# Fitting a minibinder to a protein phosphatase 2C domain

An exposed strand edge poses a double chemical problem: its backbone needs hydrogen-bond partners, while the side chains around it need a surface of matching shape and polarity. At this site on a protein phosphatase 2C domain-containing protein from Bacillales, those surroundings mix greasy patches with acidic and basic loops.

Target sequence: MLKDVIRNQFAKTIKESFERIRELILTTLNSPAFKEACQTIEGETACLFVVRRGKFLWWFSIGDCALYLFHPELSALNEYQQNHRSFYEWVGRVNTFDLPVPCYSEGRKELRKGKNHLLLTTDGLIECPNTDFGNPKEICKPFESYSNDDSVRNLLEEIKEKNVRDSTTIISWFVHIEPAATLPSDANG

The 63-residue minibinder pairs its second strand with that edge, with a helix and its first strand alongside.

Starting sequence: MRRRYLAVPAQSGSGGKRRSVAAEAENPEERLLFRLFEEIADRIAESADDWDVALLIVFRERR

This is the structural model for those sequences.
């Protein structure tokens, strides 16, 4: 609490709040330059922004990219994916921001104490034929035994012969959240 | 289908310039759109030293 007072004030400034970041994203995606660029592309674009400050997480999602959050307390509740994936709302020729009610999703979460594992990925991993990666427990399993980098390589290597249609992207990192300040530091021994 | 992404990976500690992992766009139109997304991520990263910012963008070809 007290050690975070300055950070909490900084998070409430008009330049650095999640609300200001959301405004920046929405203003840019609705801009004429962005919409014009979208009209020149033959395909469609999905995007997923994930922003973490301290123990607070925020995301903004259009399309079918997935945000996973792995933590024992969440897995005990069978909770893994955080964002709502859209399979028909994209940024492209059919642009969600040209609709009367644009379809994007956003959310917020306070990270639990301890080790939090954040992983962003594409449907190339999740929908890979002849794998069990539709189950998030199988996605995080290598990270129990291997480093972050090696685990990502292991996942990509397992799917490389099986996913002939799509390339796959994985962004993976860990965030450690300190226990509450109500305990003395010598109690953590 | 080919998928490309822009990522700004998490960094521990303060300082240091955050860098996007730029995927190579196949054509000028994708490159422009990619740069617009990258500019968003850069401005978020510039707003504070202690943010983790990750951005995943996927270009999907029509069939």
């Amino acid at each position: 609490m007290l050690k975070d007072v300055i950070r909490n004030q900084f998070a409430k400034t008009i330049k650095e709040s999640f609300e200001r970041i959301r405004e920046l994203i929405l203003t840019t995606l609705n801009s004429p330059a962005f919409k014009e660029a979208c009209q020149t592309i033959e395909g469609e674009t999905a995007c997923l922004f994930v922003v973490r400050r301290g123990k607070f997480l925020w995301w903004f999602s259009i399309g079918d990219c997935a945000l996973y959050l792995f933590h024992p307390e969440l897995s005990a509740l069978n909770e893994y994916q955080q964002n709502h994936r859209s399979f028909y709302e994209w940024v492209g020729r059919v642009n969600t921001f040209d609709l009367p009610v644009p379809c994007y999703s956003e959310g917020r979460k306070e990270l639990r104490k301890g080790k939090n594992h954040l992983l962003l990925t594409t449907d190339g991993l999740i929908e890979c034929p002849n794998t069990d990666f539709g189950n998030p427990k199988e996605i995080c399993k290598p990270f129990e035994s291997y480093s972050n980098d090696d685990s990502v390589r292991n996942l990509l290597e397992e799917i490389k012969e099986k996913n002939v249609r799509d390339s796959t992207t994985i962004i993976s990192w860990f965030v450690h959240i300190e226990p509450a300040a109500t305990l003395p530091s010598d109690a953590n021994g | 289908m080919r998928r490309r992404y822009l990522a700004v990976p998490a960094q521990s500690g303060s300082g240091g310039k955050r860098r996007s992992v730029a995927a190579e766009a196949e054509n000028p139109e994708e490159r422009l759109l990619f740069r617009l997304f990258e500019e968003i991520a850069d401005r978020i990263a510039e707003s504070a030293d202690d943010w983790d910012v990750a951005l995943l963008i996927v270009f999907r070809e029509r069939r």

Each step edits the working design, the best variant so far. All structures and binding effects here are computed, not measured, and may be mistaken.

## Step 1: I57L+R63Q

Binder Ile57 grazes target Thr45, Ala46 and Cys47, while Arg63 has no lasting partner. Grafting I57L+R63Q onto the working design leaves its predicted grip about unchanged. Leu57 sits closer against target Thr45 and Cys47, but binder Phe59 leaves Thr45, perhaps an even trade. Neither edit is kept.

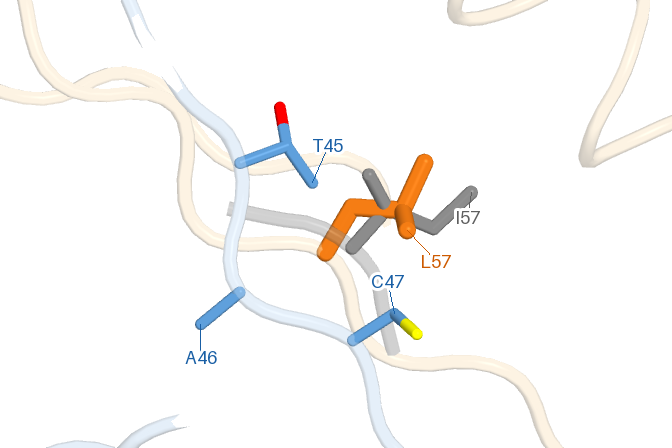
I57L, with the old side chain gray, the new one orange, and target Thr45, Ala46 and Cys47 blue. These views use one predicted model apiece and draw its polar contacts as dashes; some don't hold up in repeat predictions, and the text doesn't count them.

## Step 2: D52A+V53A

Binder Asp52 pairs backbones and charges with target Arg52 and hydrogen-bonds to Trp173; binder Val53 brushes target Val50. D52A+V53A likely leaves complex formation unaffected. The binder shifts, so that Ala52 pairs with target Val50 and Ala53 meets target Phe49. New nonpolar contacts may offset the lost salt bridge. The working design stands.

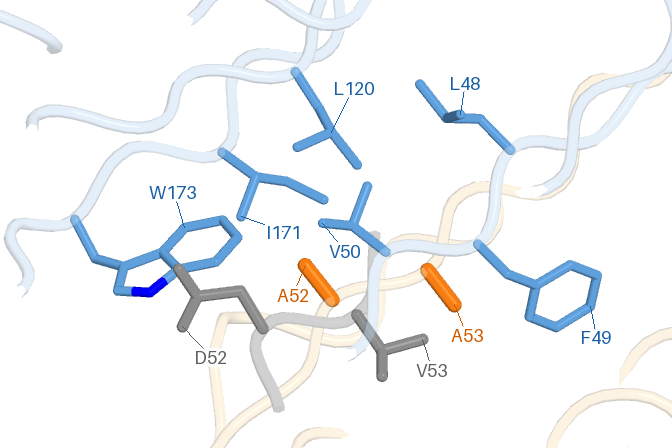
D52A+V53A near target Phe49, Val50 and Trp173, with the old binder overlaid on the new pose.

## Step 3: E29D+L56F

Binder Glu29 rests on target Thr40. Binder Leu56 pairs backbones with target Leu48 and fills a pocket lined by Cys65, Leu120, Thr121, Thr122 and Thr169. E29D+L56F is likely a setback and is dropped. Asp29 moves to target Ile41. Phe56 reaches target Ile171, but the pose shifts and binder Arg3 loses its salt bridges, suggesting that the ring is too bulky.

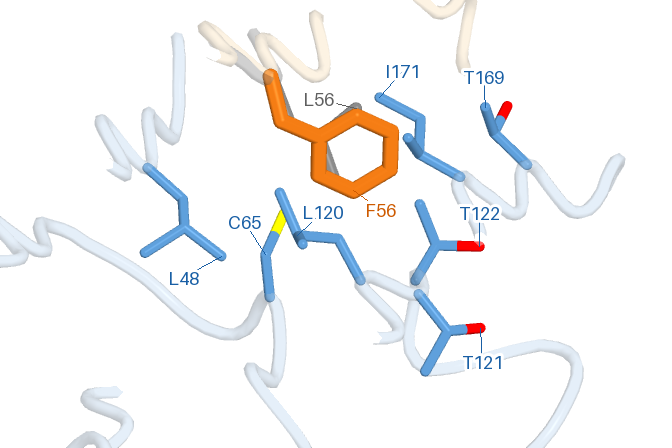
L56F among target Leu48, Cys65, Leu120 and Ile171.

## Step 4: Y5V+E29D

Binder Tyr5 lies against target Thr169, and Glu29 against target Thr40. Introduced into the binder, Y5V+E29D gives a predicted affinity that is conserved. Both replacements retain their partners, and Asp29 adds a hydrogen bond. Neither is kept, but tolerance of E29D here points to Phe56 as the trouble in step 3.

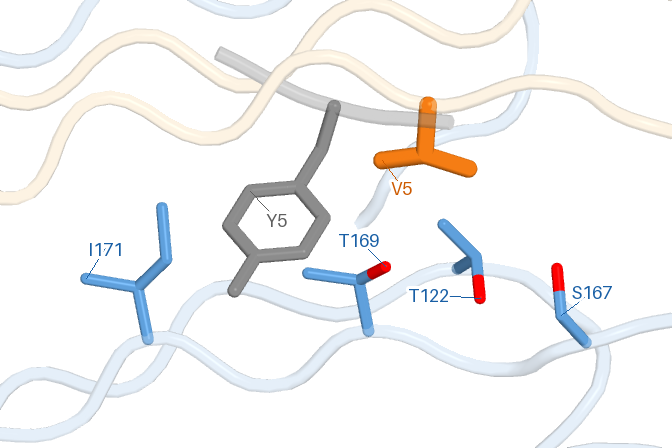
Y5V beside target Ser167 and Thr169.

## Step 5: R3K+R62M

Binder Arg3 forms salt bridges with target Asp64 and Asp123, as Arg62 does with target Glu44. Grafting on R3K+R62M leaves the modelled grip much the same. Lys3 holds target Asp123, and Met62 settles on target Gly43. The lost bridges may be worth little because water competes for surface charges. The pair is set aside.

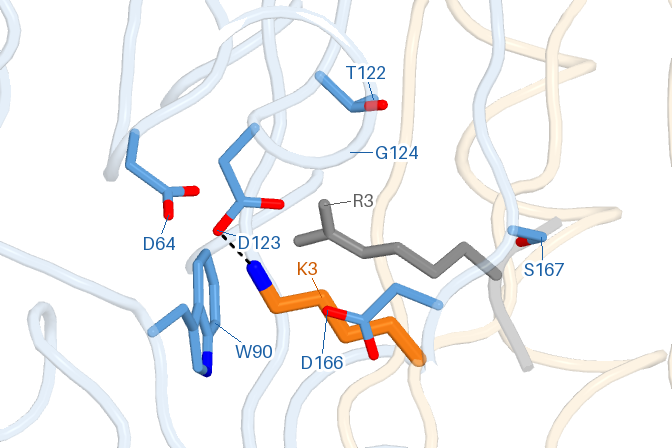
R3K near target Asp64, Asp123 and Asp166.

## Step 6: L56R+R60G

Binder Leu56 occupies its pocket, while Arg60 pairs backbones with target Glu44, bridges to Asp64 and leans on Trp90. L56R+R60G likely disfavors complex formation and is discarded. Arg56 finds hydrogen bonds, but Gly60 loses touch with the target and the binder shifts. Burying a charge, removing an anchor, or both could be responsible.

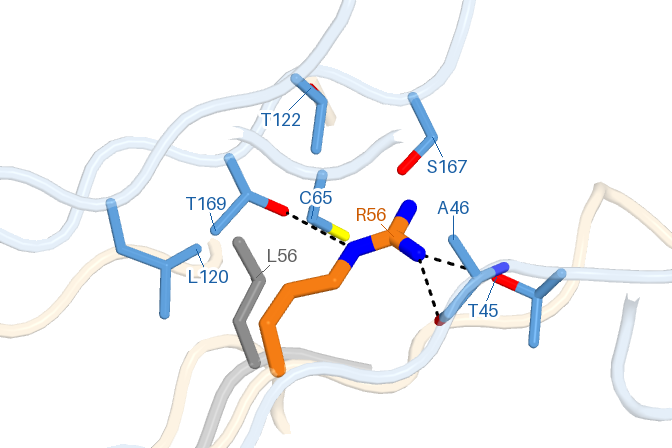
L56R among target Thr45, Cys65, Leu120 and Thr169.

## Step 7: F59Y+R62K

Binder Phe59 touches target Thr45, and Arg62 bridges to target Glu44. F59Y+R62K is likely a wash. Tyr59 and Lys62 hydrogen-bond to the target backbone at Gly43 and Glu42, respectively. The lysine also lacks the old salt bridge and approaches positively charged target Arg93, which may cancel any gain. Nothing carries forward.

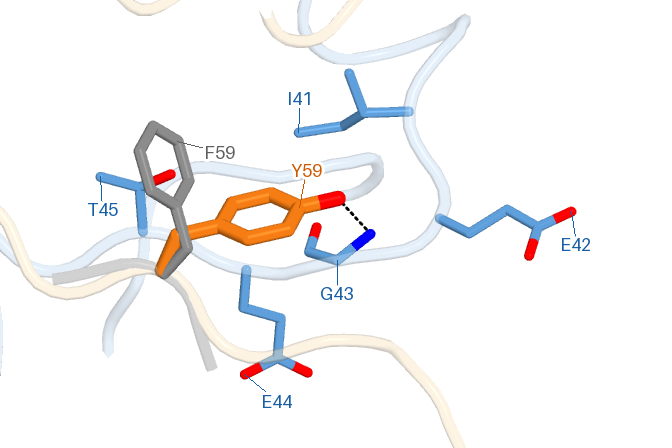
F59Y beside target Gly43 and Thr45.

## Step 8: D50Y+D52W

Binder Asp50 and Asp52 form salt bridges with target Arg53 and Arg52, respectively. With D50Y+D52W introduced, computed affinity is conserved. Tyr50 lies on target Arg53, while Trp52 meets target Trp173 and preserves the backbone pairing. Aromatic packing seems to substitute for charge attraction. The working design stays.

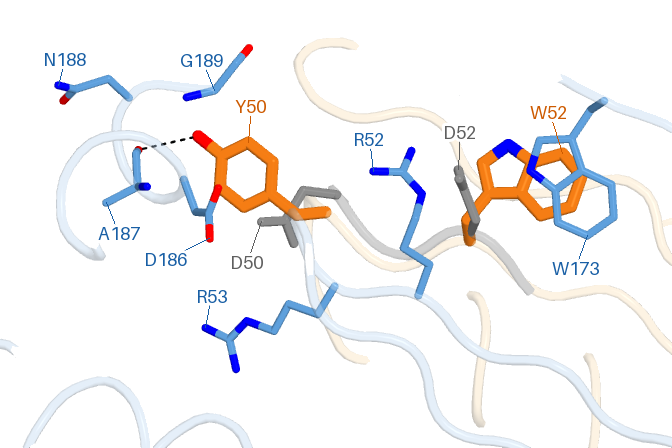
D50Y+D52W near target Arg52, Arg53 and Trp173.

## Step 9: L32F+L56P

Binder Leu32 contacts target Ala37, and Leu56 supplies both pocket filling and strand pairing. Grafting L32F+L56P onto the working design is predicted to loosen its grip, so both are dropped. The binder cannot be placed reliably, leaving no contacts to interpret. Proline is the likelier culprit, since it lacks the amide hydrogen used in strand pairing.

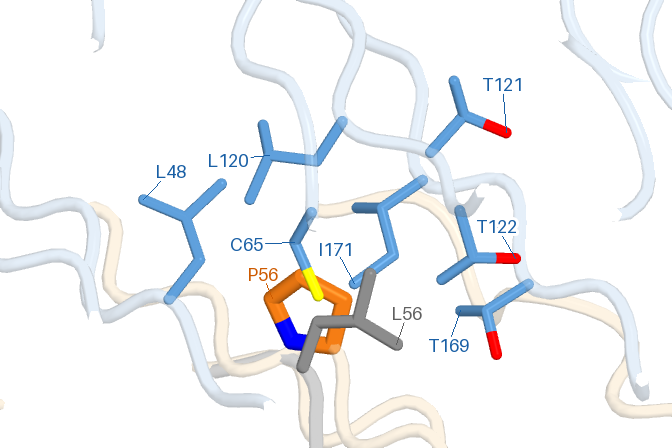
L56P with target Leu48, Cys65 and Leu120.

## Step 10: A54P+V58I

Binder Ala54 pairs with the backbone of target Val50, and Val58 with that of target Ala46. A54P+V58I likely disfavors complex formation and is rejected. The pose shifts and both pairings disappear. Proline plausibly disrupts the strand, although the larger Ile58 may contribute.

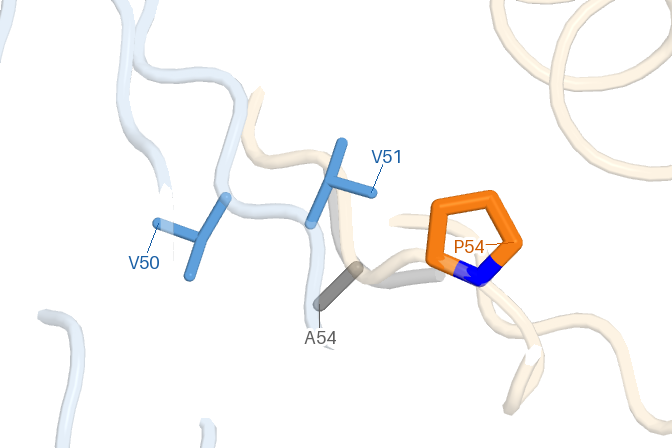
A54P near target Val50 and Val51, with the old binder overlaid on the new pose.

## Step 11: E30D+L55G

Binder Glu30 skims target Ile41, and Leu55 presses against target Phe49. E30D+L55G is likely a setback. Asp30 remains peripheral, while Gly55 hardly reaches the target ring. Glycine removes nonpolar surface and makes a strand more flexible, either of which could explain the result. Neither edit is retained.

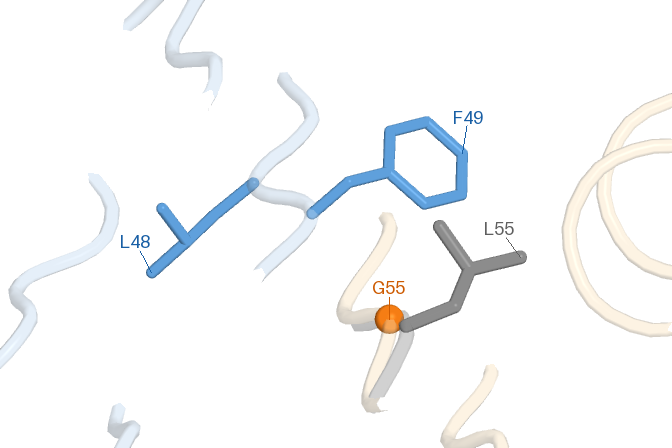
L55G beside target Leu48 and Phe49.

## Step 12: L32R+I57V

Binder Leu32 sits on target Ala37, and Ile57 lightly touches target Thr45, Ala46 and Cys47. Introduced together, L32R+I57V gives a greatly improved predicted affinity, and this variant becomes the working design. The new residues make essentially the old contacts, which leaves the gain unexplained. Arginine may suit a partly exposed helix position, and valine a tight strand position, but neither can be credited alone.

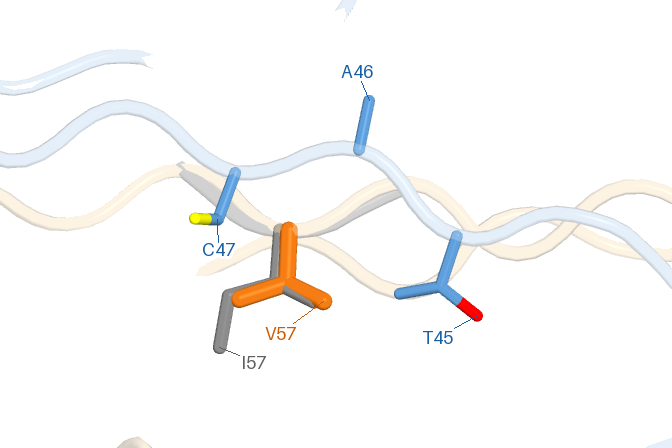
I57V beside target Thr45, Ala46 and Cys47.

## Step 13: F37Y+A54M

Binder Phe37 nestles among target Leu29, Phe34, Thr45, Cys47 and Phe49; binder Ala54 touches target Trp173. Grafting on F37Y+A54M leaves the expected grip about unchanged. Tyr37 hydrogen-bonds to target Thr45 but leaves Phe49, while Met54 keeps its backbone pairing and reaches target Ile171. Both positions apparently have some spare room. Neither edit is adopted.

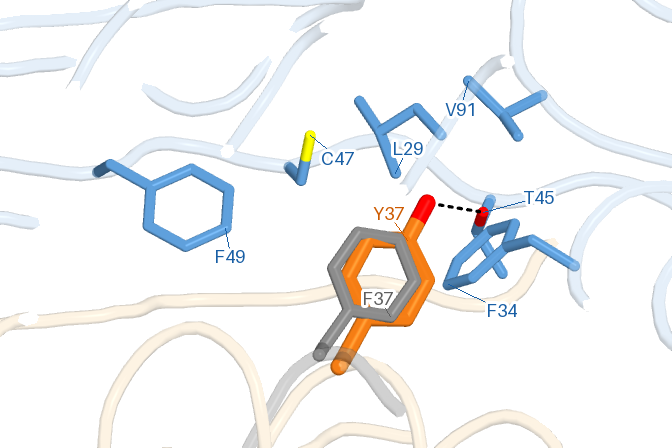
F37Y among target Leu29, Phe34, Thr45 and Phe49.

## Step 14: Q11H+E61Y

Binder Gln11 has no persistent contact, and Glu61 just reaches target Gly43. Q11H+E61Y likely leaves complex formation unaffected. His11 only brushes target Arg52, and Tyr61 target Glu42 and Gly43, probably too lightly to matter. The working design stands.

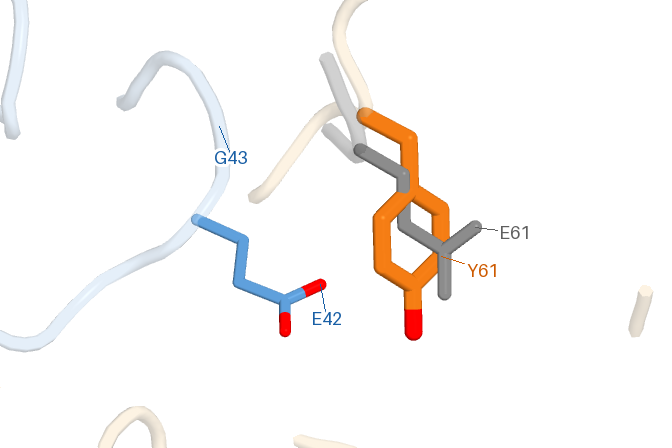
E61Y near target Glu42 and Gly43.

## Step 15: L36R+D52E

Binder Leu36 rests on target Phe34, and Asp52 engages target Arg52 and Trp173. L36R+D52E is likely a wash and is not kept. Glu52 reproduces the aspartate's interactions, and Arg36 still meets target Phe34, presumably through the nonpolar stem of its side chain.

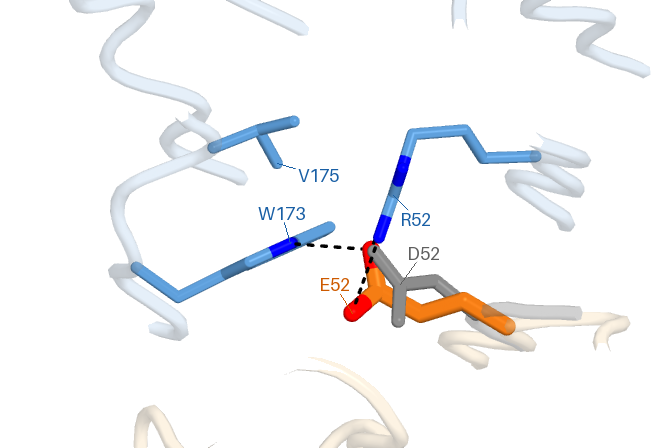
D52E beside target Arg52 and Trp173.

## Step 16: L33F+W51L

Binder Leu33 contacts target Phe34, Ala37, Cys38 and Ile41. Binder Trp51 spreads across target Ser17, Phe18, Ile21, Val51 and Arg53. Introducing L33F+W51L improves the predicted affinity, and both edits join the working design. Phe33 also reaches target Thr45, Leu51 retains only target Arg53, and binder Tyr5 gains hydrogen bonds to the target backbone at Ser167 and Thr168. Fuller packing by Phe33 is a plausible cause, though the edits are not tested separately.

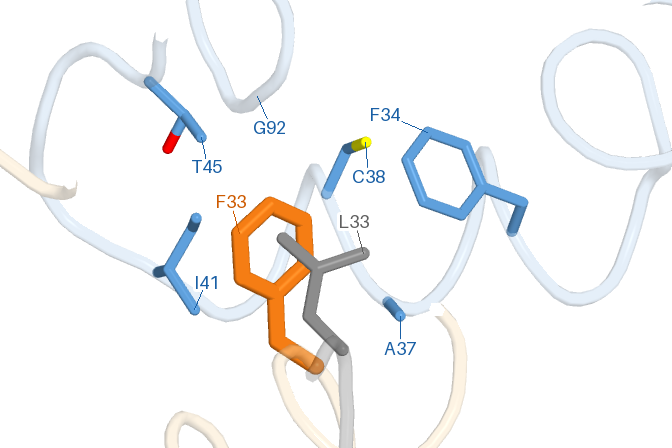
L33F among target Phe34, Ala37, Cys38, Ile41 and Thr45.

## Step 17: F33L+L56Q

Binder Phe33 lies against the target patch around Phe34, and Leu56 against target Cys65, Leu120 and Thr121. Grafting on F33L+L56Q loosens the modelled grip, so the pair is dropped. Leu33 loses target Thr45, and binder Tyr5 loses its new hydrogen bonds. Gln56 bonds to the backbone of target Thr169, but that may not repay the cost of burying an amide. Either edit could be at fault.

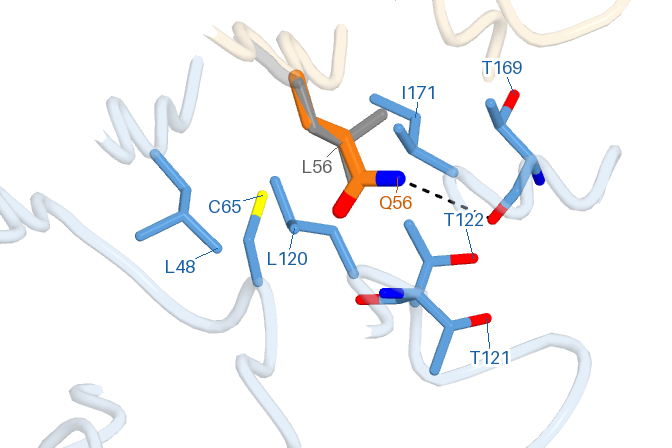
L56Q among target Cys65, Leu120 and Thr169.

## What this target wants from a binder

The best design carries L32R+L33F+W51L+I57V and is predicted to bind far better than the start, with a confidently modelled interface.

Final sequence: MRRRYLAVPAQSGSGGKRRSVAAEAENPEERRFFRLFEEIADRIAESADDLDVALLVVFRERR

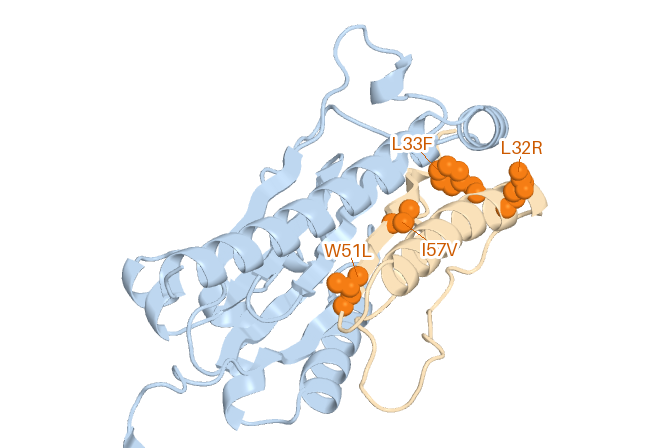
The final complex, with the target pale blue, the binder pale orange and side chains that differ from the start as orange spheres.

The predictions favor an unbroken binder strand whose positions 52, 54, 56, 58 and 60 pair with target Arg52, Val50, Leu48, Ala46 and Glu44. They favor leucine at binder position 55, against target Phe49, and at 56, in the pocket by target Cys65 and Leu120. Every variant with an aromatic, charged, polar or proline residue at 56 fares worse, though each carries a second edit.

On the binder helix, the favored face is nonpolar, with Phe33, Phe37, Ile40 and Ile44 covering the surface around target Phe34 and Phe49. The predicted gains come in pairs best kept together: binder Arg32 with Val57, and Phe33 with Leu51.

Binder positions 50, 52 and 62 can give up their salt bridges at little predicted cost when other contacts replace them. The predictions argue instead against proline or glycine in the pairing strand, and against extra bulk or polarity in the pocket at binder position 56, even when it brings new contacts.